# Shaping a minibinder against a Bacteriovorax response regulator domain

The starting design is a helical minibinder of 76 residues, modelled with its second helix lying across the target, a response regulatory domain-containing protein from an unclassified Bacteriovorax.

Starting binder: SEEELEELRREIVRKGRGLSKPLRDWLYQIFWYAAESPEVLAILRRFVSAKSREEKERLVREARELAERLAREEQQ

Target: MASKIVLVDDDDKIAELSGQSLISKGYDVTIFTEPALAIEFILTHSDVDIIITDNIMPGINGQELIEKCYEERPDLKFILATGDDSSGIEISQYNNSVVIVPKPFKRKDLIDAIEAFK

Predicted starting complex, target first:
């Protein structure tokens, strides 16, 4: 089954650049710059299976997004892109459904994380 | 090498702390291309060696323009 990916990053230029880069590599990616809209989409589209989210975002941050989505859909897999604040993030409660990828990362680092869930 | 890229990653984090958040976010996004573009890698190495914040900021803007061009070419 082809994995459907949702990518969430509040910076529209970065979100578009990252998302289109993955699309050019053959991934099925839907891009959001607003976490609340991403959550609504994820929870109403059962074919979504991988979420890539930035951590620091206004309003709903990446950890909150993961918590909300995992509560309703524990089958989801998440990649949390973290910056200088990566220490102290607790993910053990998600049963290996969350992978942290520290920023800055290469495209290969992100692709490797995606492929590891397959 | 992967070890050299990881060391560059750590240096970028350390040397980028003085930048505004928008420039730091772009510095991190530019690293996305470091394994795939010798031009990006060269600019990032100059960034790490830069003597002033003004030089760092110029290098990030130069690398951003390069990364945007690479992204457009990839979409074609």
């Amino acid at each position: 089954m082809a994995s459907k990916i949702v990518l969430v990053d509040d910076d529209d230029k970065i979100a578009e650049l990252s998302g289109q880069s993955l699309i050019s590599k053959g991934y099925d990616v839907t891009i959001f710059t607003e976490p609340a809209l991403a959550i609504e989409f994820i929870l109403t589209h059962s074919d979504v299976d991988i979420i890539i989210t930035d951590n620091i975002m206004p309003g709903i941050n990446g950890q909150e997004l993961i918590e909300k989505c995992y509560e309703e859909r524990p089958d989801l897999k998440f990649i949390l892109a973290t910056g200088d604040d990566s220490s102290g993030i607790e993910i053990s409660q998600y049963n290996n459904s969350v992978v942290i990828v520290p920023k800055p990362f290469k495209r290969k680092d992100l692709i490797d994380a995606i492929e590891a869930f397959k | 090498s992967e070890e050299e890229l990881e060391e560059l990653r750590r240096e970028i984090v350390r040397k980028g702390r003085g930048l505004s958040k928008p420039l730091r976010d772009w510095l991190y996004q530019i690293f996305w291309y470091a394994a795939e573009s010798p031009e990006v890698l060269a600019i990032l190495r100059r960034f790490v060696s830069a003597k002033s914040r003004e030089e760092k900021e110029r290098l990030v803007r130069e690398a951003r323009e390069l990364a945007e061009r690479l992204a457009r070419e990839e979409q074609q």

Along helix 2, binder W26, Q29 and Y33 face the target helix bearing K13, I14, L17 and S18. Binder Y28 and F31 meet the target stretch from K103 to K106, and W32 spans the two surfaces. Helices 1 and 4 flank this core. At the edges, binder E2 pairs with target K106, and binder E36 and E74 with target R107.

All structures and binding outcomes here come from computation, not from laboratory measurement. Each step alters the reference, meaning the best binder so far, and is compared with it.

## Helix 1 and the charged rim

How would you characterise the impact of E2D on the bound state? It is predicted to be essentially unaltered. Binder E2, in helix 1, forms a salt bridge with target K106, whereas the shorter aspartate makes no lasting contact. That bridge appears dispensable, and the starting design remains the reference.

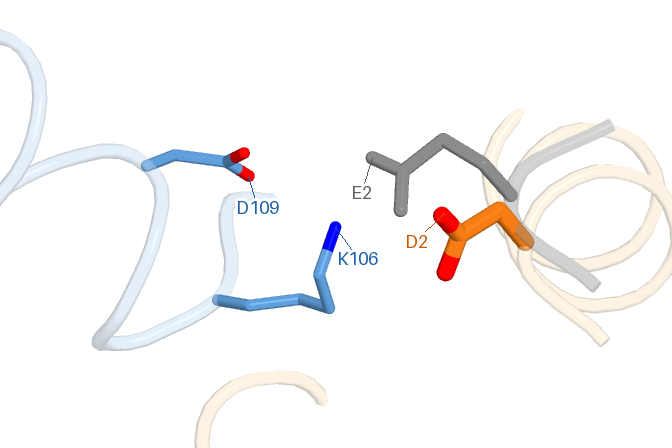
E2D beside target K106 and D109, with the old side chain in gray, the new one in orange and target residues in blue. Here and below, any dashes link polar atoms that lie close in one sampled model; some don't hold up in repeat predictions, and the text doesn't count them.

If L5M, R9F and Y28F were made, would binding suffer? Yes, predicted binding suffers badly, and the changes are dropped. In the reference, binder L5 rests against target K106, R9 against target P104, and Y28 against target K103 and P104. The variant cannot be placed reliably, so its contacts cannot identify the cause.

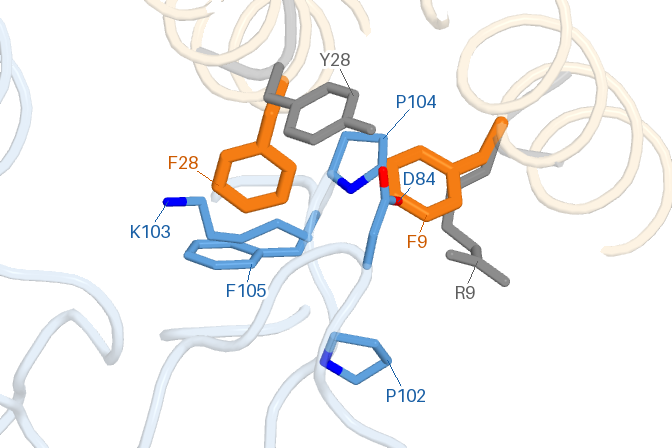
R9F and Y28F, overlaid on the reference pose, near target D84 and P102 to F105.

If you tried E2W, Q29M and E36M, what would you anticipate? A steep decline is predicted, so the reference stands. The changes remove the acids that pair with target K106 and R107, along with the amide that hydrogen-bonds to target S18. These losses may add up, but no dependable pose emerges to show how.

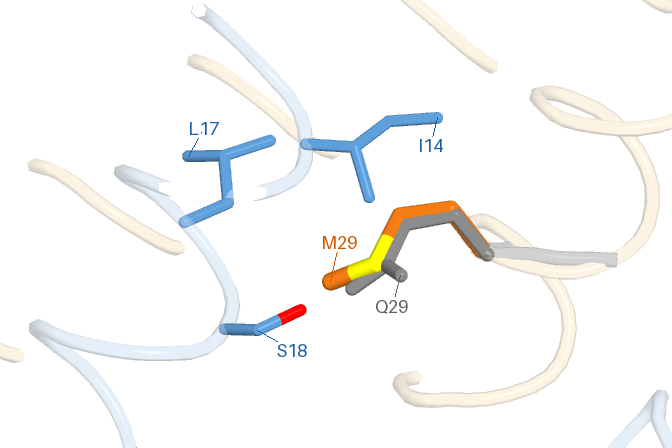
Q29M beside target I14, L17 and S18.

## Helix 2 against the target helix

What does Q29F do to the bound state? The modelled complex is stabilised, and this variant becomes the reference. Glutamine touches target I14 and hydrogen-bonds to S18; phenylalanine gives up that bond but lies against target I14, L17 and S18. The ring probably suits this largely nonpolar patch better than an amide does. Elsewhere, binder E74 gains a hydrogen bond to target S21, while binder A71 loses its packing against target L17.

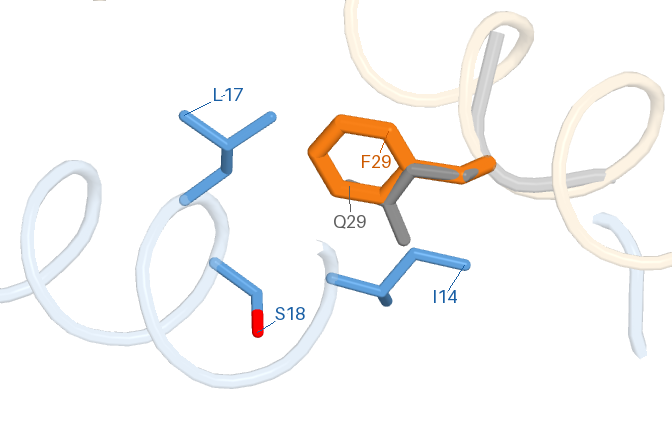
Q29F beside target I14, L17 and S18.

Would binding suffer with D25S, Y28L and F29M? Yes, severely in the prediction, and none is kept. Binder S25 removes a like-charge approach to target D11, and L28 and M29 meet the same partners as the rings they replace. However, binder W32 loses its contact with target L22 and its backbone hydrogen bond to target R107. Helix 2 may sit less well, though no single change can be blamed.

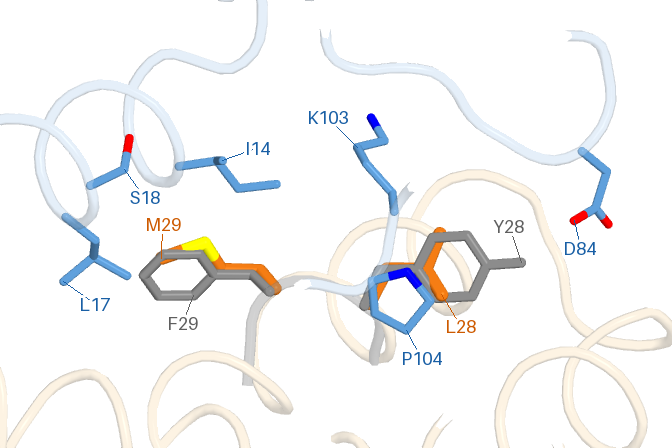
F29M and Y28L with target I14, L17, S18, K103 and P104.

## Around target P104

What outcome would you expect from V13I with A63G? Predicted binding improves, and both enter the reference. Binder I13 touches target P104 as valine does, and its extra carbon may fill the space more snugly. Position 63, in helix 4, has no stable target contact before or after, and the hydrogen bond from binder E74 to target S21 disappears. The contacts do not settle which change helps.

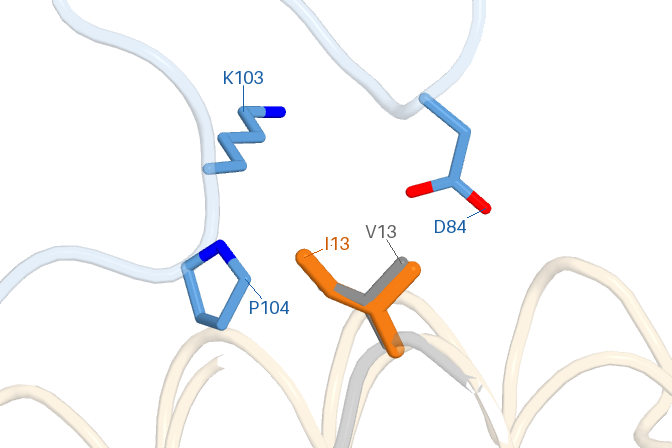
V13I near target D84, K103 and P104.

How does F31L affect the bound state? It is strongly destabilised in the prediction, so F31 stays. Leucine still reaches target P104, F105 and K106, although binder A35 loses contact with K106. Since this change stands alone, it suggests that the site needs the size or flat face of the ring, beyond simple hydrophobicity.

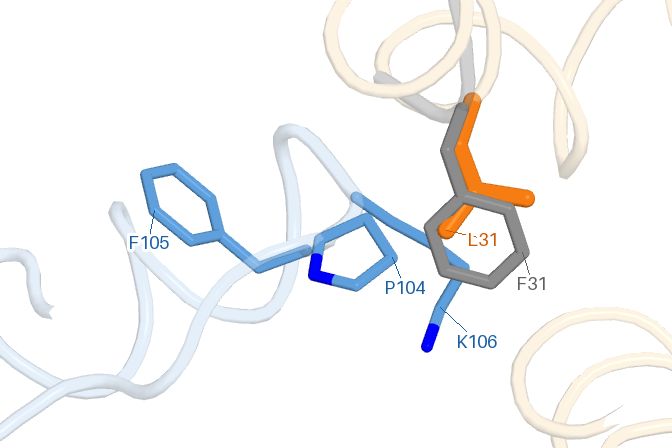
F31L beside target P104, F105 and K106.

If R9L, R17N and E74I were made, would binding weaken? Yes, computed binding falls sharply, and the reference is retained. Binder R9 hydrogen-bonds to the backbone of target P102 and P104, binder R17 grazes target D84, and binder E74 pairs with target R107. Leucine and isoleucine side chains cannot supply those polar interactions. That is a plausible cause, but the variant's placement is too uncertain to confirm it.

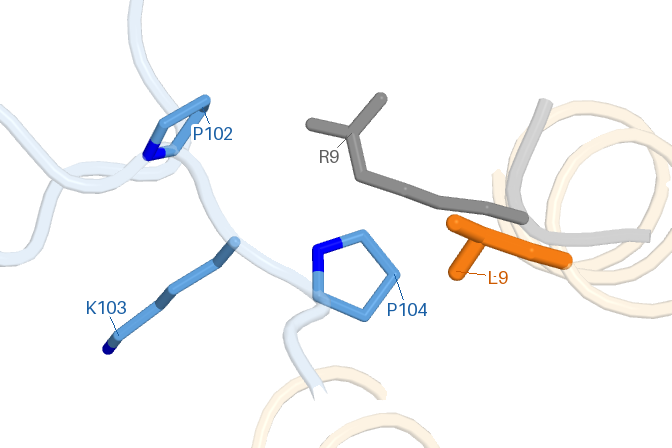
R9L beside target P102, K103 and P104.

## Around target K106 and R107

What would you anticipate from E2D together with W32G? Essentially no change is predicted, and the pair is not adopted. Binder D2 loses the bridge to target K106. Glycine gives up tryptophan's packing against target S18, S21, L22, F105, R107 and L110 and its hydrogen bond to S21, but keeps the backbone bond to R107.

New contacts may compensate: binder K21 meets target I56, and binder Y33 and E36 settle against target R107. A side chain with many neighbours can still be replaceable.

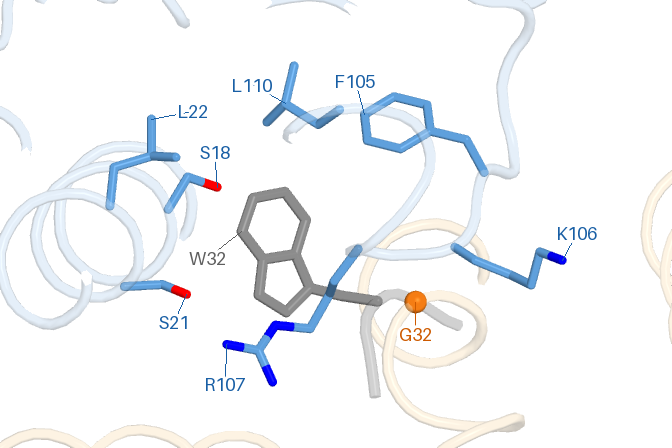
W32G among target S18, S21, L22, F105, R107 and L110.

How does the bound state respond to E2D alone in this reference? It is again computed to be about as stable, and E2 stays. The salt bridge to target K106 is lost as before, perhaps cheaply because water competes well for charges at an interface's edge.

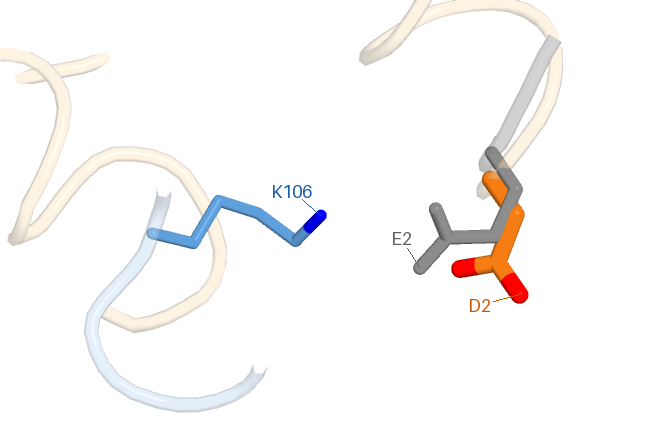
E2D near target K106.

Would pairing E2D with K15A hurt binding? No, it is expected to hold steady, leaving the reference as it is. The bridge to target K106 goes, while binder position 15, in helix 1, makes no persistent target contact as either lysine or alanine.

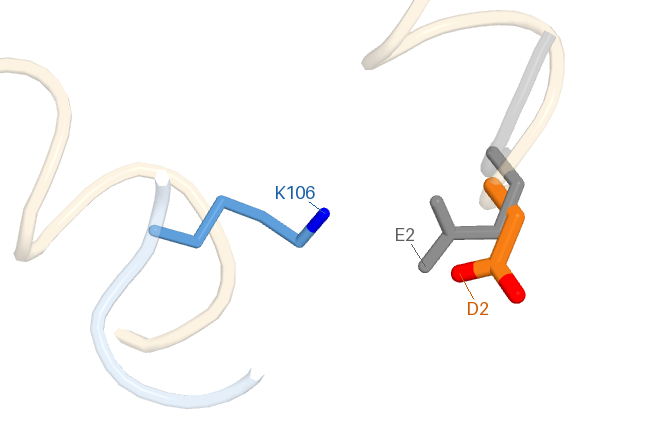
The E2D change and target K106.

If you combined E2D, W32G and A67V, what would follow? An improvement is predicted, and all three pass into the reference. Binder D2 only brushes target K106, and G32 keeps the backbone bond to target R107. Binder K21 and Y33 again gain contacts with target I56 and R107 respectively, while binder L5 and F31 leave target K106.

Because E2D with W32G is neutral, the gain points to A67V in this background. In helix 4, valine lightly touches target L17, where alanine has no lasting contact. So faint a touch explains little; the larger side chain may also help the binder's helices settle together.

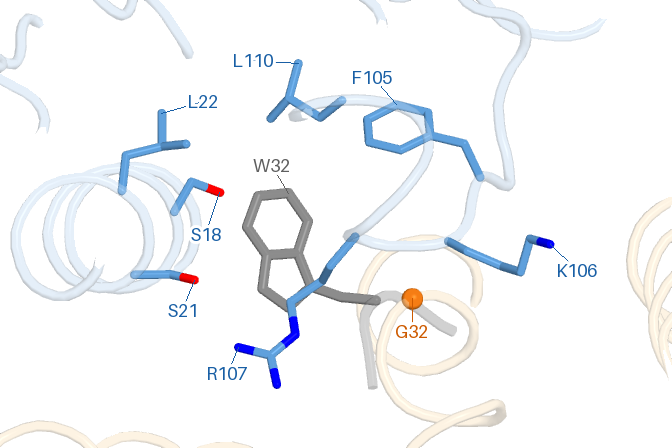
W32G with target S18, S21, L22, F105, R107 and L110.

## Across the face of helix 2

What is the impact of Y28S and G32L on the bound state? The modelled complex is greatly destabilised, and neither is kept. Binder S28 still meets target K103 and P104, while L32 retains the backbone bond and adds packing against target F105, K106 and R107. Even the salt bridge from binder position 2 to target K106 returns. Losing the tyrosine ring may outweigh these gains, or leucine may fit awkwardly; this step cannot separate the two.

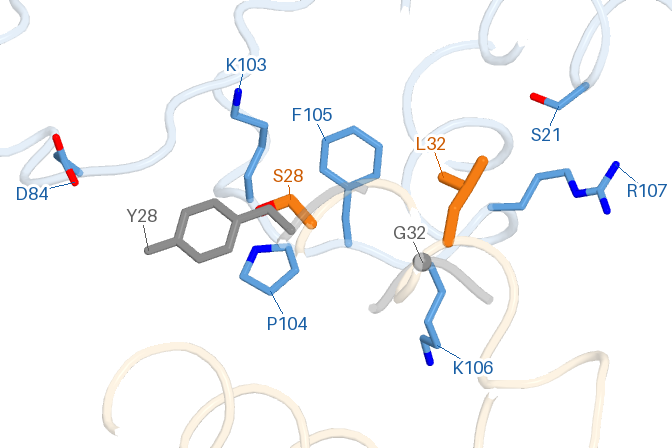
G32L and Y28S near target S21, D84 and K103 to R107.

If F29L and A71G were made, would binding suffer? No, predicted binding stays about level, and the reference is unchanged. Binder L29 keeps target I14 and L17 but loses S18. Position 71 skims target L17 either way, binder V67 now presses against that leucine, and binder E68 leaves target K13. In this setting, a nonaromatic hydrophobe seems adequate at position 29.

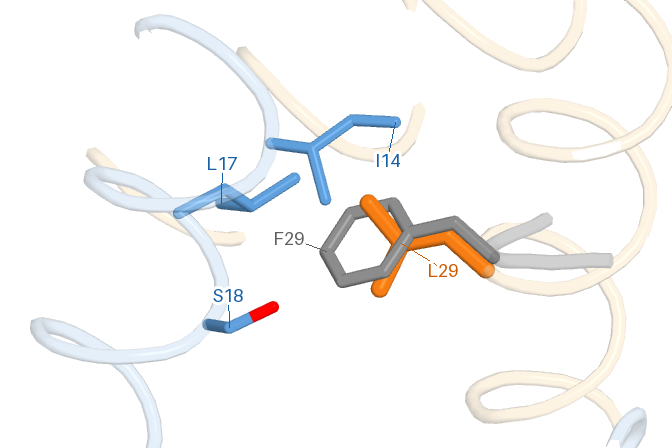
F29L beside target I14, L17 and S18.

What would you expect of Y28K, F31V and E74D? A large decline is predicted, and the set is discarded. Binder K28 still touches target K103 and P104, and D74 preserves the bridge to target R107. The smaller V31 keeps target P104 but loses F105, and binder G32 loses its backbone bond to target R107. This agrees with the F31L result, although the other changes may contribute.

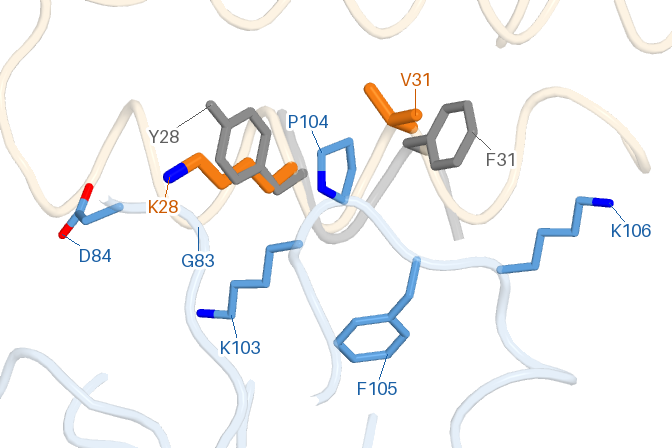
Y28K and F31V near target D84 and K103 to K106.

How would I13N, F29W and V67I affect the bound state? It is computed to be much less stable, so the reference holds. Polar binder N13 makes only glancing contact with target K103 and P104, where isoleucine sits against the proline. Binder W29 keeps target L17 and S18 but loses I14, I67 slips away from target L17, and R9 loses its hydrogen bond to the target P104 backbone. Added polarity or excess bulk could each be responsible.

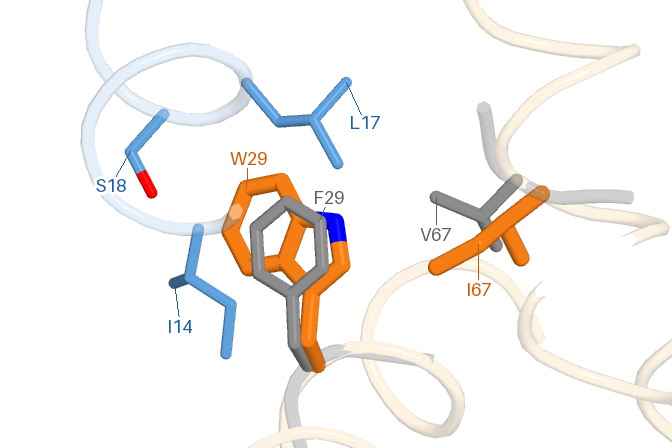
F29W and V67I near target I14, L17 and S18.

## The whole interface

The best design carries E2D, V13I, Q29F, W32G, A63G and A67V, and is predicted to bind far better than the start.

Final binder: SDEELEELRREIIRKGRGLSKPLRDWLYFIFGYAAESPEVLAILRRFVSAKSREEKERLVREGRELVERLAREEQQ

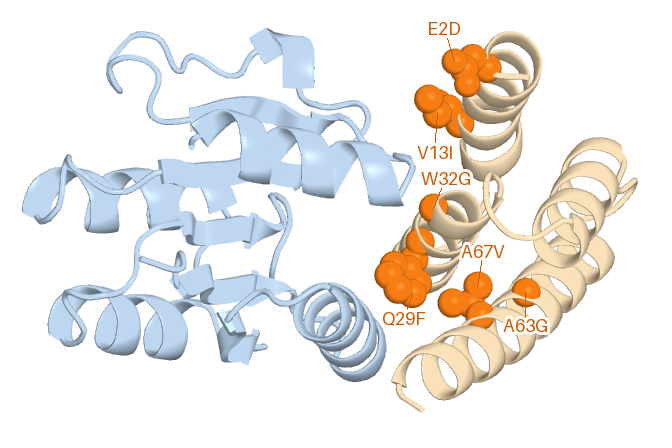
The final complex, with the target in pale blue, the binder in pale orange and side chains that differ from the start as orange spheres.

The predictions favour nonpolar cover over two target surfaces. Around target P104 and F105, the clearest requirement is binder F31, which leucine cannot replace. Binder Y28, a branched hydrophobe at 13, and R9 bonding to the target backbone also look worth keeping, though they are only ever changed in combinations. Over target I14 and L17, the predictions favour phenylalanine at binder position 29, with leucine tolerated in one setting, and valine at 67. Binder W26 also covers this patch but is untested.

At target R107, the favoured designs keep a backbone hydrogen bond from binder position 32, where glycine suffices, and salt bridges from binder E36 and E74. The bridge to target K106 appears optional. The predictions argue against shrinking the rings at binder positions 28 and 31, swapping several polar contacts for hydrophobes at once, or assuming that a bigger side chain makes a better fit.